# Side-chain swaps in a minibinder against a Halobacteriales protein phosphatase

Target, a protein phosphatase from unclassified Halobacteriales: MGESDNRGRIAYRFSSAAPEEQYVYGACSPGWHSAADQETCLDEWIRFMNSEGIERVCCLQAGCHLDSERANVSAYREAFGRNRVLHTPVPDQHLIDIDTLDDEILPFLAESAAAGEPVVVHSLAGVTRPGQVLAAWLVHGRGYESTEAVDTVIEMGRDPTAAVDAGNATRSELFELLGALGERGHDE

Starting binder: GFEETKRRLDAKLAARQWAEAFEVARAYAIGSIDKAKIRQLKAIVLRYAAEIPEKHRSNLLRILSN

Computed backbone of the complex, before any changes:
Amino acid sequence: MGESDNRGRIAYRFSSAAPEEQYVYGACSPGWHSAADQETCLDEWIRFMNSEGIERVCCLQAGCHLDSERANVSAYREAFGRNRVLHTPVPDQHLIDIDTLDDEILPFLAESAAAGEPVVVHSLAGVTRPGQVLAAWLVHGRGYESTEAVDTVIEMGRDPTAAVDAGNATRSELFELLGALGERGHDE
Amino acid sequence: GFEETKRRLDAKLAARQWAEAFEVARAYAIGSIDKAKIRQLKAIVLRYAAEIPEKHRSNLLRILSN
């Protein structure tokens, strides 16, 4: 993996949750950045993920938007295995429900990390919904302080505060969510 | 920079160079998370929306959907 591989990572907005994170990554959907047809984009995305060592996929896009946003959960399940794909639709520009994070997303990420099987968390553009999830992962799964998690995810190229910027949540509500996830992670 | 990107996007759209407009938007969008600036680029595309063929319009709005 040299600097020449960096073009693909930039195009797919592919990066880990933090510089030292080995297993949990974020990315855009197949073809977000491309004018090519959907089937070609899907095949190229899967090949890219395989080349980066990704073994699991967490798709955040709404089921009714999968075709228009070029995601294909059935194809992911075929390529990665049925038990290695989580589809958890979450709303863009809103705080993710804590029970969805705590009962579905974070356990899936924790299983990936414990198994040593890298996972990609993706949405359409790969910025806002994955930003919130990766910040939650750093707090819950890696013991980051909430401010540190948010700052780290921003530095890695994502936006964990989109719900606040959109006016759909307060900053206090975001940090209460992250704080609650940190407490649950310590209680494991 | 961003001001040059705005000027080039506008120029490509005015010239009906749809594929080239997409590449201008793409080059900026894959390297940026600045939502306010992405919104400004999207606004430029929307000024031409009636003229842009549907597939090109769809591609432009998708890349600028941040």

All structures and binding effects described here are computed, not measured.

## 1. K35R, S65T, N66V

Binder K35 (helix 3) forms salt bridges with target D159 and D165, while binder loop residues S65 and N66 only graze the target. These swaps are predicted to strengthen binding, and all three enter the working design. R35 keeps both bridges, T65 gains a backbone hydrogen bond to target W32 and rests on L124, and V66 meets V127. Added nonpolar contact may help, though no swap is isolated.

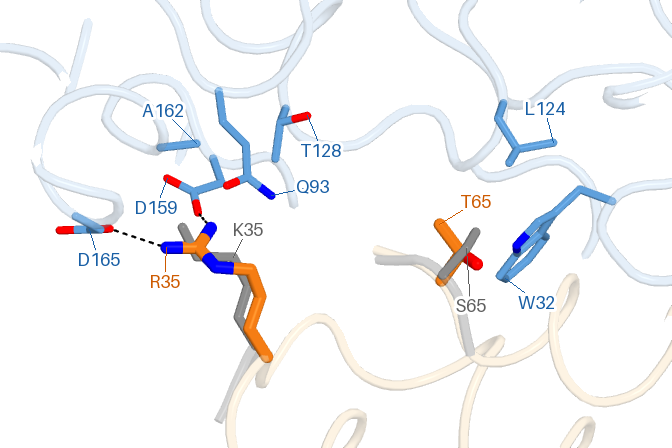
K35R and S65T near target W32, L124, D159 and D165, with old side chains gray, new ones orange and target residues blue. The close-ups each come from a single predicted structure, whose polar contacts are dashed; a bond that most other predictions lack is treated as absent in the text.

## 2. F22L, K55R, R62L

Binder F22 (helix 2) lies against target H33, S34 and A35, and K55 (helix 4) brushes A35. Binder R62 (helix 4) hydrogen-bonds to the target's G31 and S34 backbone and contacts W32, R70 and L124. Computationally, the variant compares very unfavorably with the working design. No reliable pose emerges, plausibly because leucine replaces neither the ring nor arginine's hydrogen-bond donors.

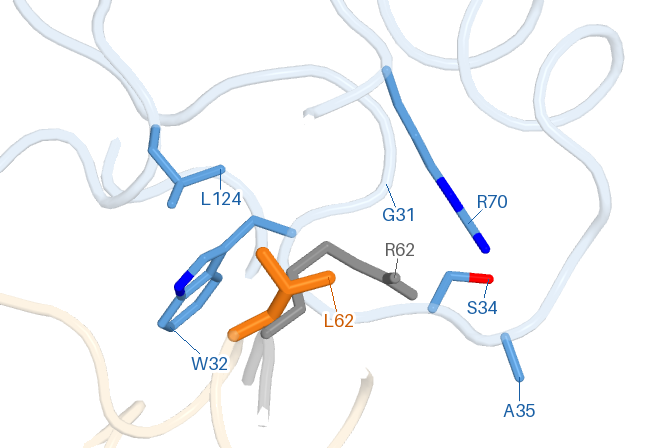
R62L beside target G31, W32, S34 and R70.

## 3. R8E, A19E, G31H

Binder R8 (helix 1), A19 and G31 (both helix 2) have no lasting target contact. The prediction is better binding, and all three swaps join the working design. H31 reaches target I10, and binder R26 now leans on target H33, although T65 loses its backbone hydrogen bond. Neither glutamate engages the target. Replacing glycine may add contact and steady the helix.

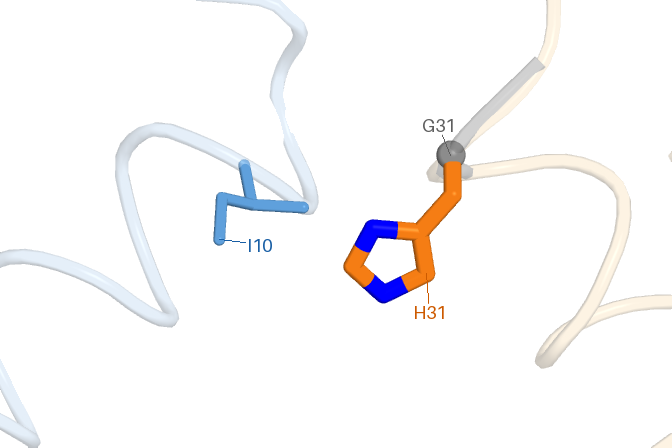
G31H beside target I10.

## 4. I30V, I63V, T65S

Binder I30 (helix 2) covers target I10, A11 and W32; I63 (helix 4) covers W32 and H33; T65 touches L124. Predicted affinity is much lower than the working design's. V30 loses A11, V63 keeps its partners, and S65 trades L124 for a hydrogen bond to W32. Each swap removes one carbon, probably loosening the fit.

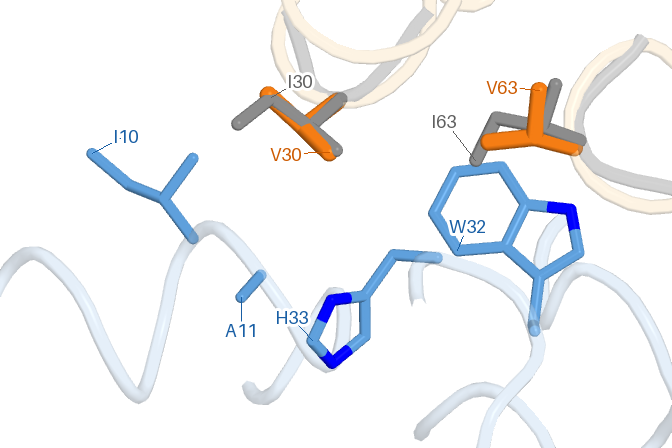
I30V and I63V near target I10, A11, W32 and H33.

## 5. R26H, R62T, I63L

Binder R26 (helix 2) hydrogen-bonds to target H33, R62 reaches the G31 and S34 backbone, and I63 sits on W32 and H33. In the modelled complex, this change sharply reduces affinity. H26 and L63 keep their partners, but T62 retains only a backbone hydrogen bond to W32, suggesting that threonine is too short.

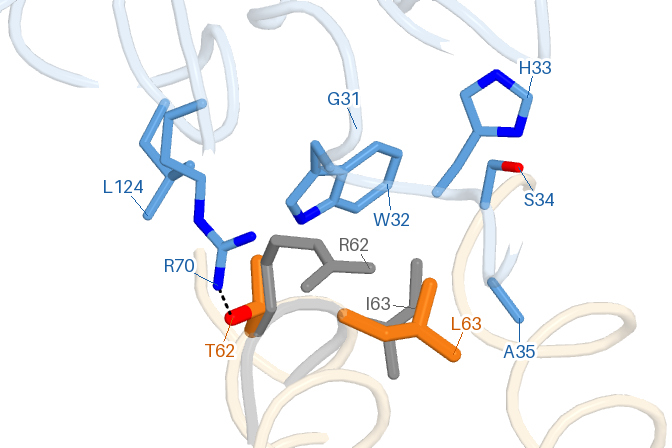
R62T and I63L near target G31, W32, H33 and S34.

## 6. S58E, N59F, T65S

In binder helix 4, S58 has no stable contact and N59 touches target A35; binder T65 meets target L124. The swaps are expected to leave a weaker binder. E58 stays unengaged, F59 still touches A35, and S65 only skims the surface. Binder R62 loses its bond to target S34, which may outweigh R35's new contacts with target Q93 and T128.

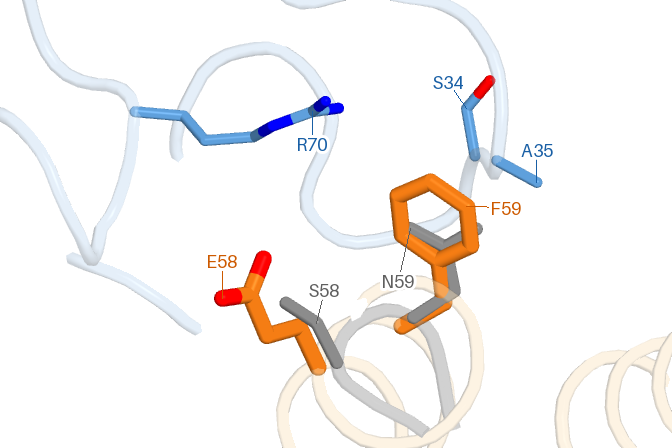
N59F and S58E near target S34, A35 and R70.

## 7. F22I, N59W, R62D

Binder F22 and N59 share target A35, and R62 bonds to the neighboring target backbone. The variant is computed to bind far less favorably than the working design. Its placement is uncertain. Aspartate could complement target R70 but cannot donate arginine's hydrogen bonds, and the other swaps may contribute.

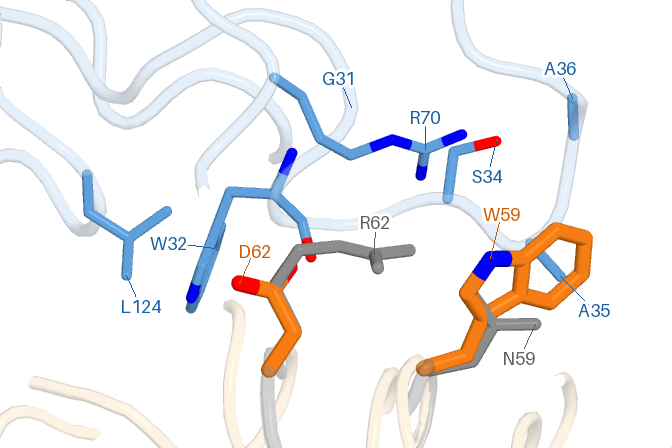
R62D and N59W near target G31, S34, A35 and R70, with the variant overlaid on the earlier design's pose.

## 8. R26K, H31Y, I63L

Binder R26 hydrogen-bonds to both the backbone and side chain of target H33, H31 touches I10, and I63 contacts W32 and H33. The predicted result is far worse. Y31 and L63 keep their partners, but K26 loses the side-chain bond, and binder I30 slips off target I10. Lysine's single amino group may substitute poorly for arginine's branched tip.

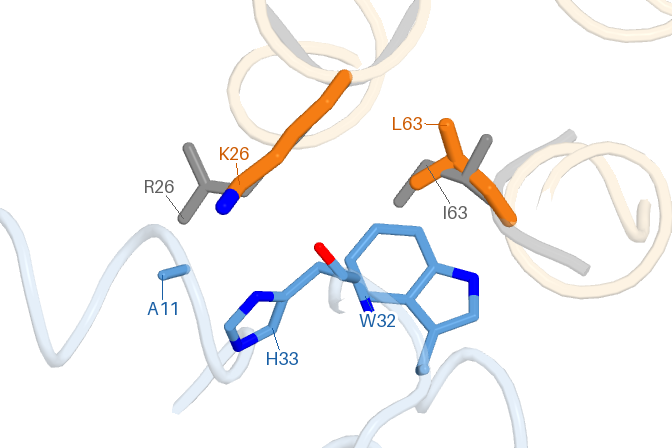
I63L and R26K near target A11, W32 and H33.

## 9. F22Y, R26V, I63F

Binder F22, R26 and I63 all contact target H33. Modelled affinity falls far below that of the working design. No dependable pose is found. Valine's side chain cannot hydrogen-bond, and the two larger side chains may crowd the site.

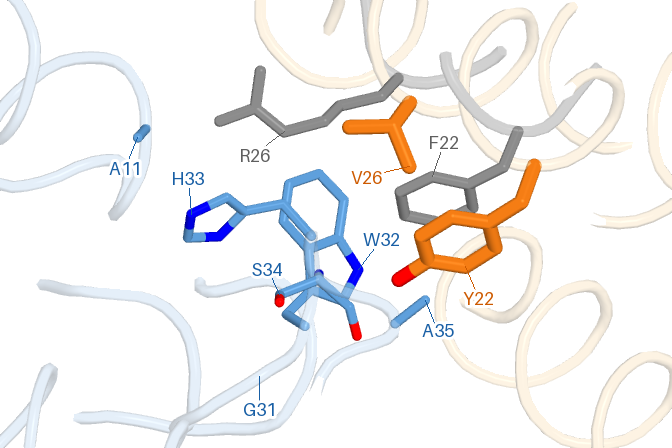
F22Y and R26V near target W32, H33, S34 and A35.

## 10. I30F, H31F, T65V

Binder I30 spans target I10, A11 and W32, while H31 touches I10 and T65 touches L124. The change is predicted to reduce affinity greatly. All three keep their partners and F30 adds target H33, but binder R26 loses its bond to the H33 side chain. The new ring may disturb that pairing.

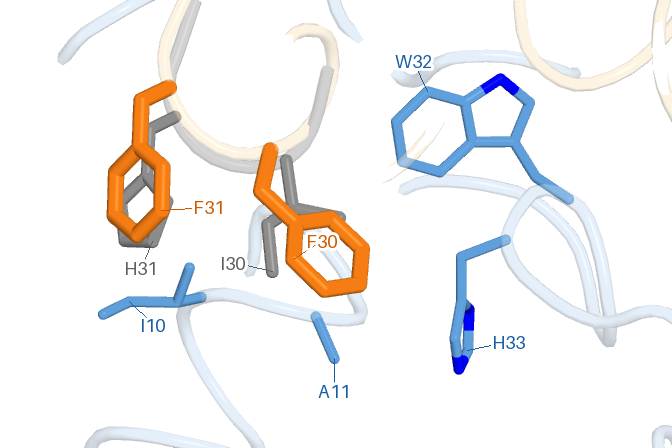
I30F and H31F near target I10, A11, W32 and H33.

## 11. F22Y, N59R, R62Y

Binder F22 and N59 adjoin target A35, and R62 bonds to the target's G31 and S34 backbone. These swaps should, by prediction, give a much weaker binder. The model cannot place it confidently. Tyrosine may be too rigid to reproduce R62's bonds, although the other swaps could also matter.

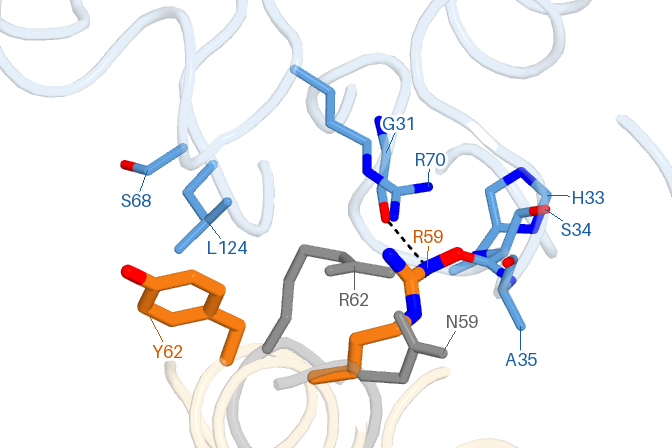
R62Y and N59R near target G31, S34, A35 and R70.

## 12. K55Y, R62L, V66K

Binder K55 and V66 now only brush target A35 and A125, respectively, while R62 engages the stretch from G31 to S34. Computed binding compares very poorly with the working design. Y55 gains a hydrogen bond to the A35 backbone, but L62 loses those to G31 and S34, and K66 approaches the like-charged target R13. Binder R35 also loses its bridge to target D159. These costs probably dominate.

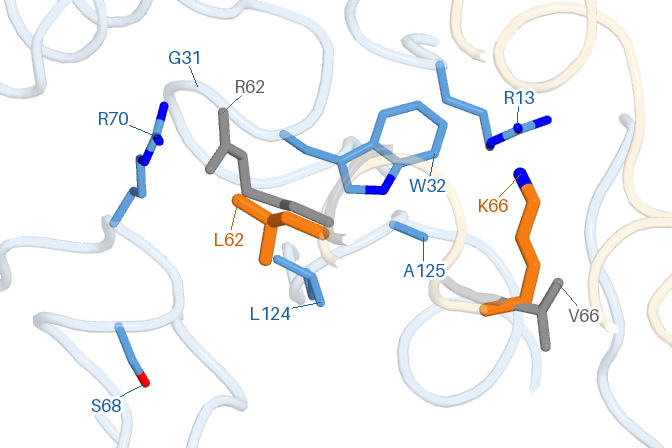
R62L and V66K near target R13, G31, W32 and R70.

## 13. A29T, I33M, R39Y

Binder A29 (helix 2) touches target W32 and bonds through its backbone to R13. Binder I33 (loop) rests on target V127 and R158, and R39 (helix 3) lacks a persistent partner. The forecast is far worse binding. Yet T29 and Y39 add hydrogen bonds to target R13 and Q93, respectively, while M33 trades R158 for R13 and G157. The contacts do not explain the drop.

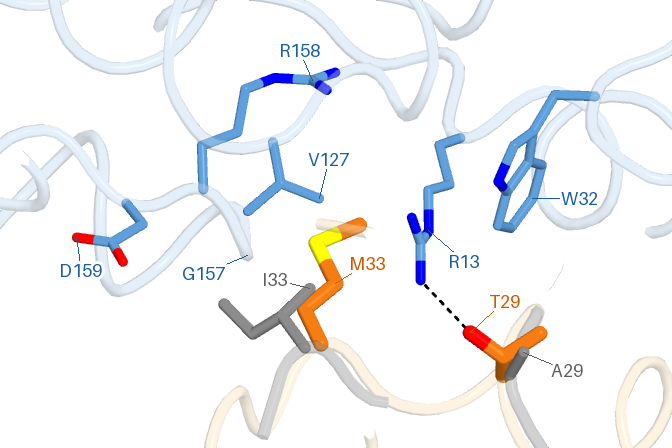
I33M and A29T near target R13, W32, V127 and R158.

## 14. R26G, R35Y, R62K

Binder R26 holds target H33, R35 now pairs with D159 alone, and R62 bonds to G31 and S34. Expected affinity is far below the working design's. G26 disengages, Y35 exchanges the salt bridge for packing on target V127 and D159, and K62 loses both bonds despite keeping its charge. Any of these losses could contribute.

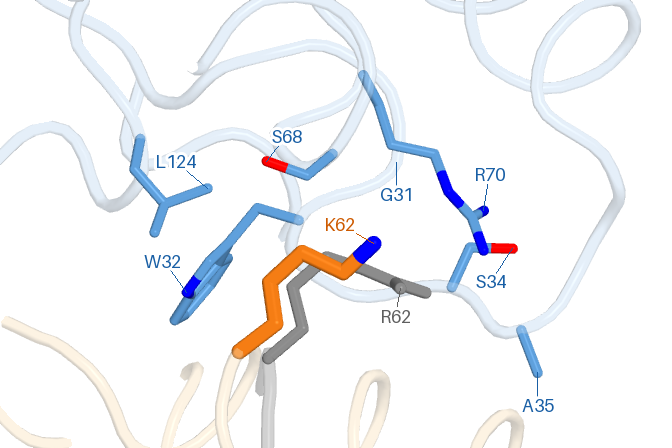
R62K near target G31, W32, S34 and R70.

## 15. I30L, R35N, N59F

Binder I30 contacts target I10, A11 and W32, R35 pairs with D159, and N59 touches A35. In the model, the change strongly reduces affinity. L30 and F59 keep their partners, while N35 makes only a hydrogen bond to D159. Binder F22 and R26 lose packing on target A35 and H33, respectively. The missing charge and looser fit may both count.

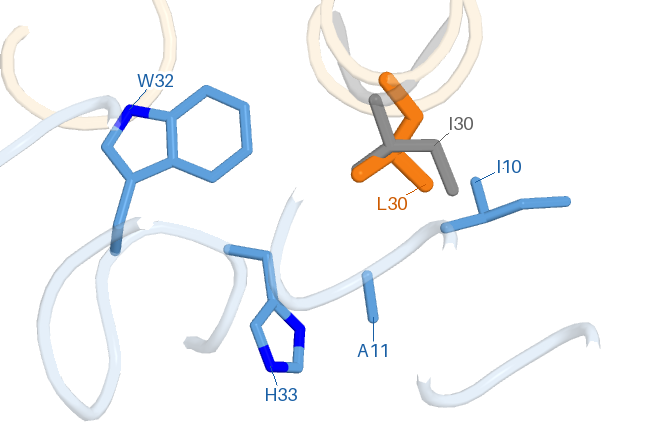
I30L near target I10, A11, W32 and H33.

## Final design and target preferences

The best design is that of step 3, carrying R8E, A19E, G31H, K35R, S65T and N66V. It has a confidently modelled interface and is predicted to bind far better than the starting binder.

Final binder: GFEETKRELDAKLAARQWEEAFEVARAYAIHSIDRAKIRQLKAIVLRYAAEIPEKHRSNLLRILTV

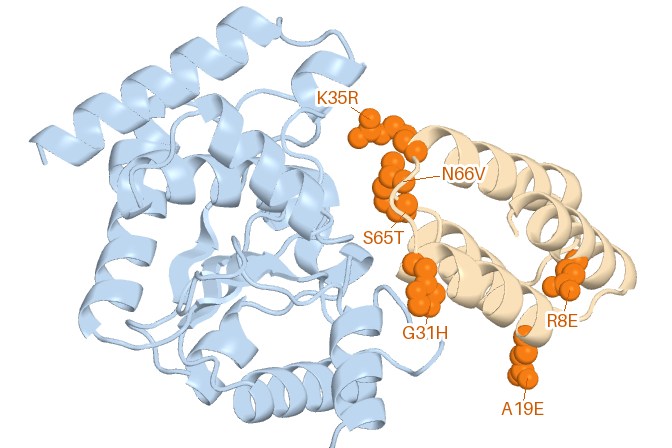
The final complex, with the target pale blue, the binder pale orange and side chains that differ from the start as orange spheres.

The predictions favor a binder that surrounds the target loop from G31 to A35. Arginine is preferred at binder position 62, bonding to the loop's backbone, and at 26, holding target H33. Close packing comes from phenylalanine at 22 and isoleucine at 30 and 63. Further out, the predictions favor a positive charge at binder position 35 facing target D159, histidine at 31 against I10, isoleucine at 33 against V127 and threonine at 65 against L124. Binder A29 and S32 add backbone bonds to target R13.

The predictions disfavor replacing R62, even with lysine, as well as reshaping the central hydrophobic side chains, neutralizing position 35 or placing a positive charge near target R13. Because every step combines three swaps, these preferences remain inferences.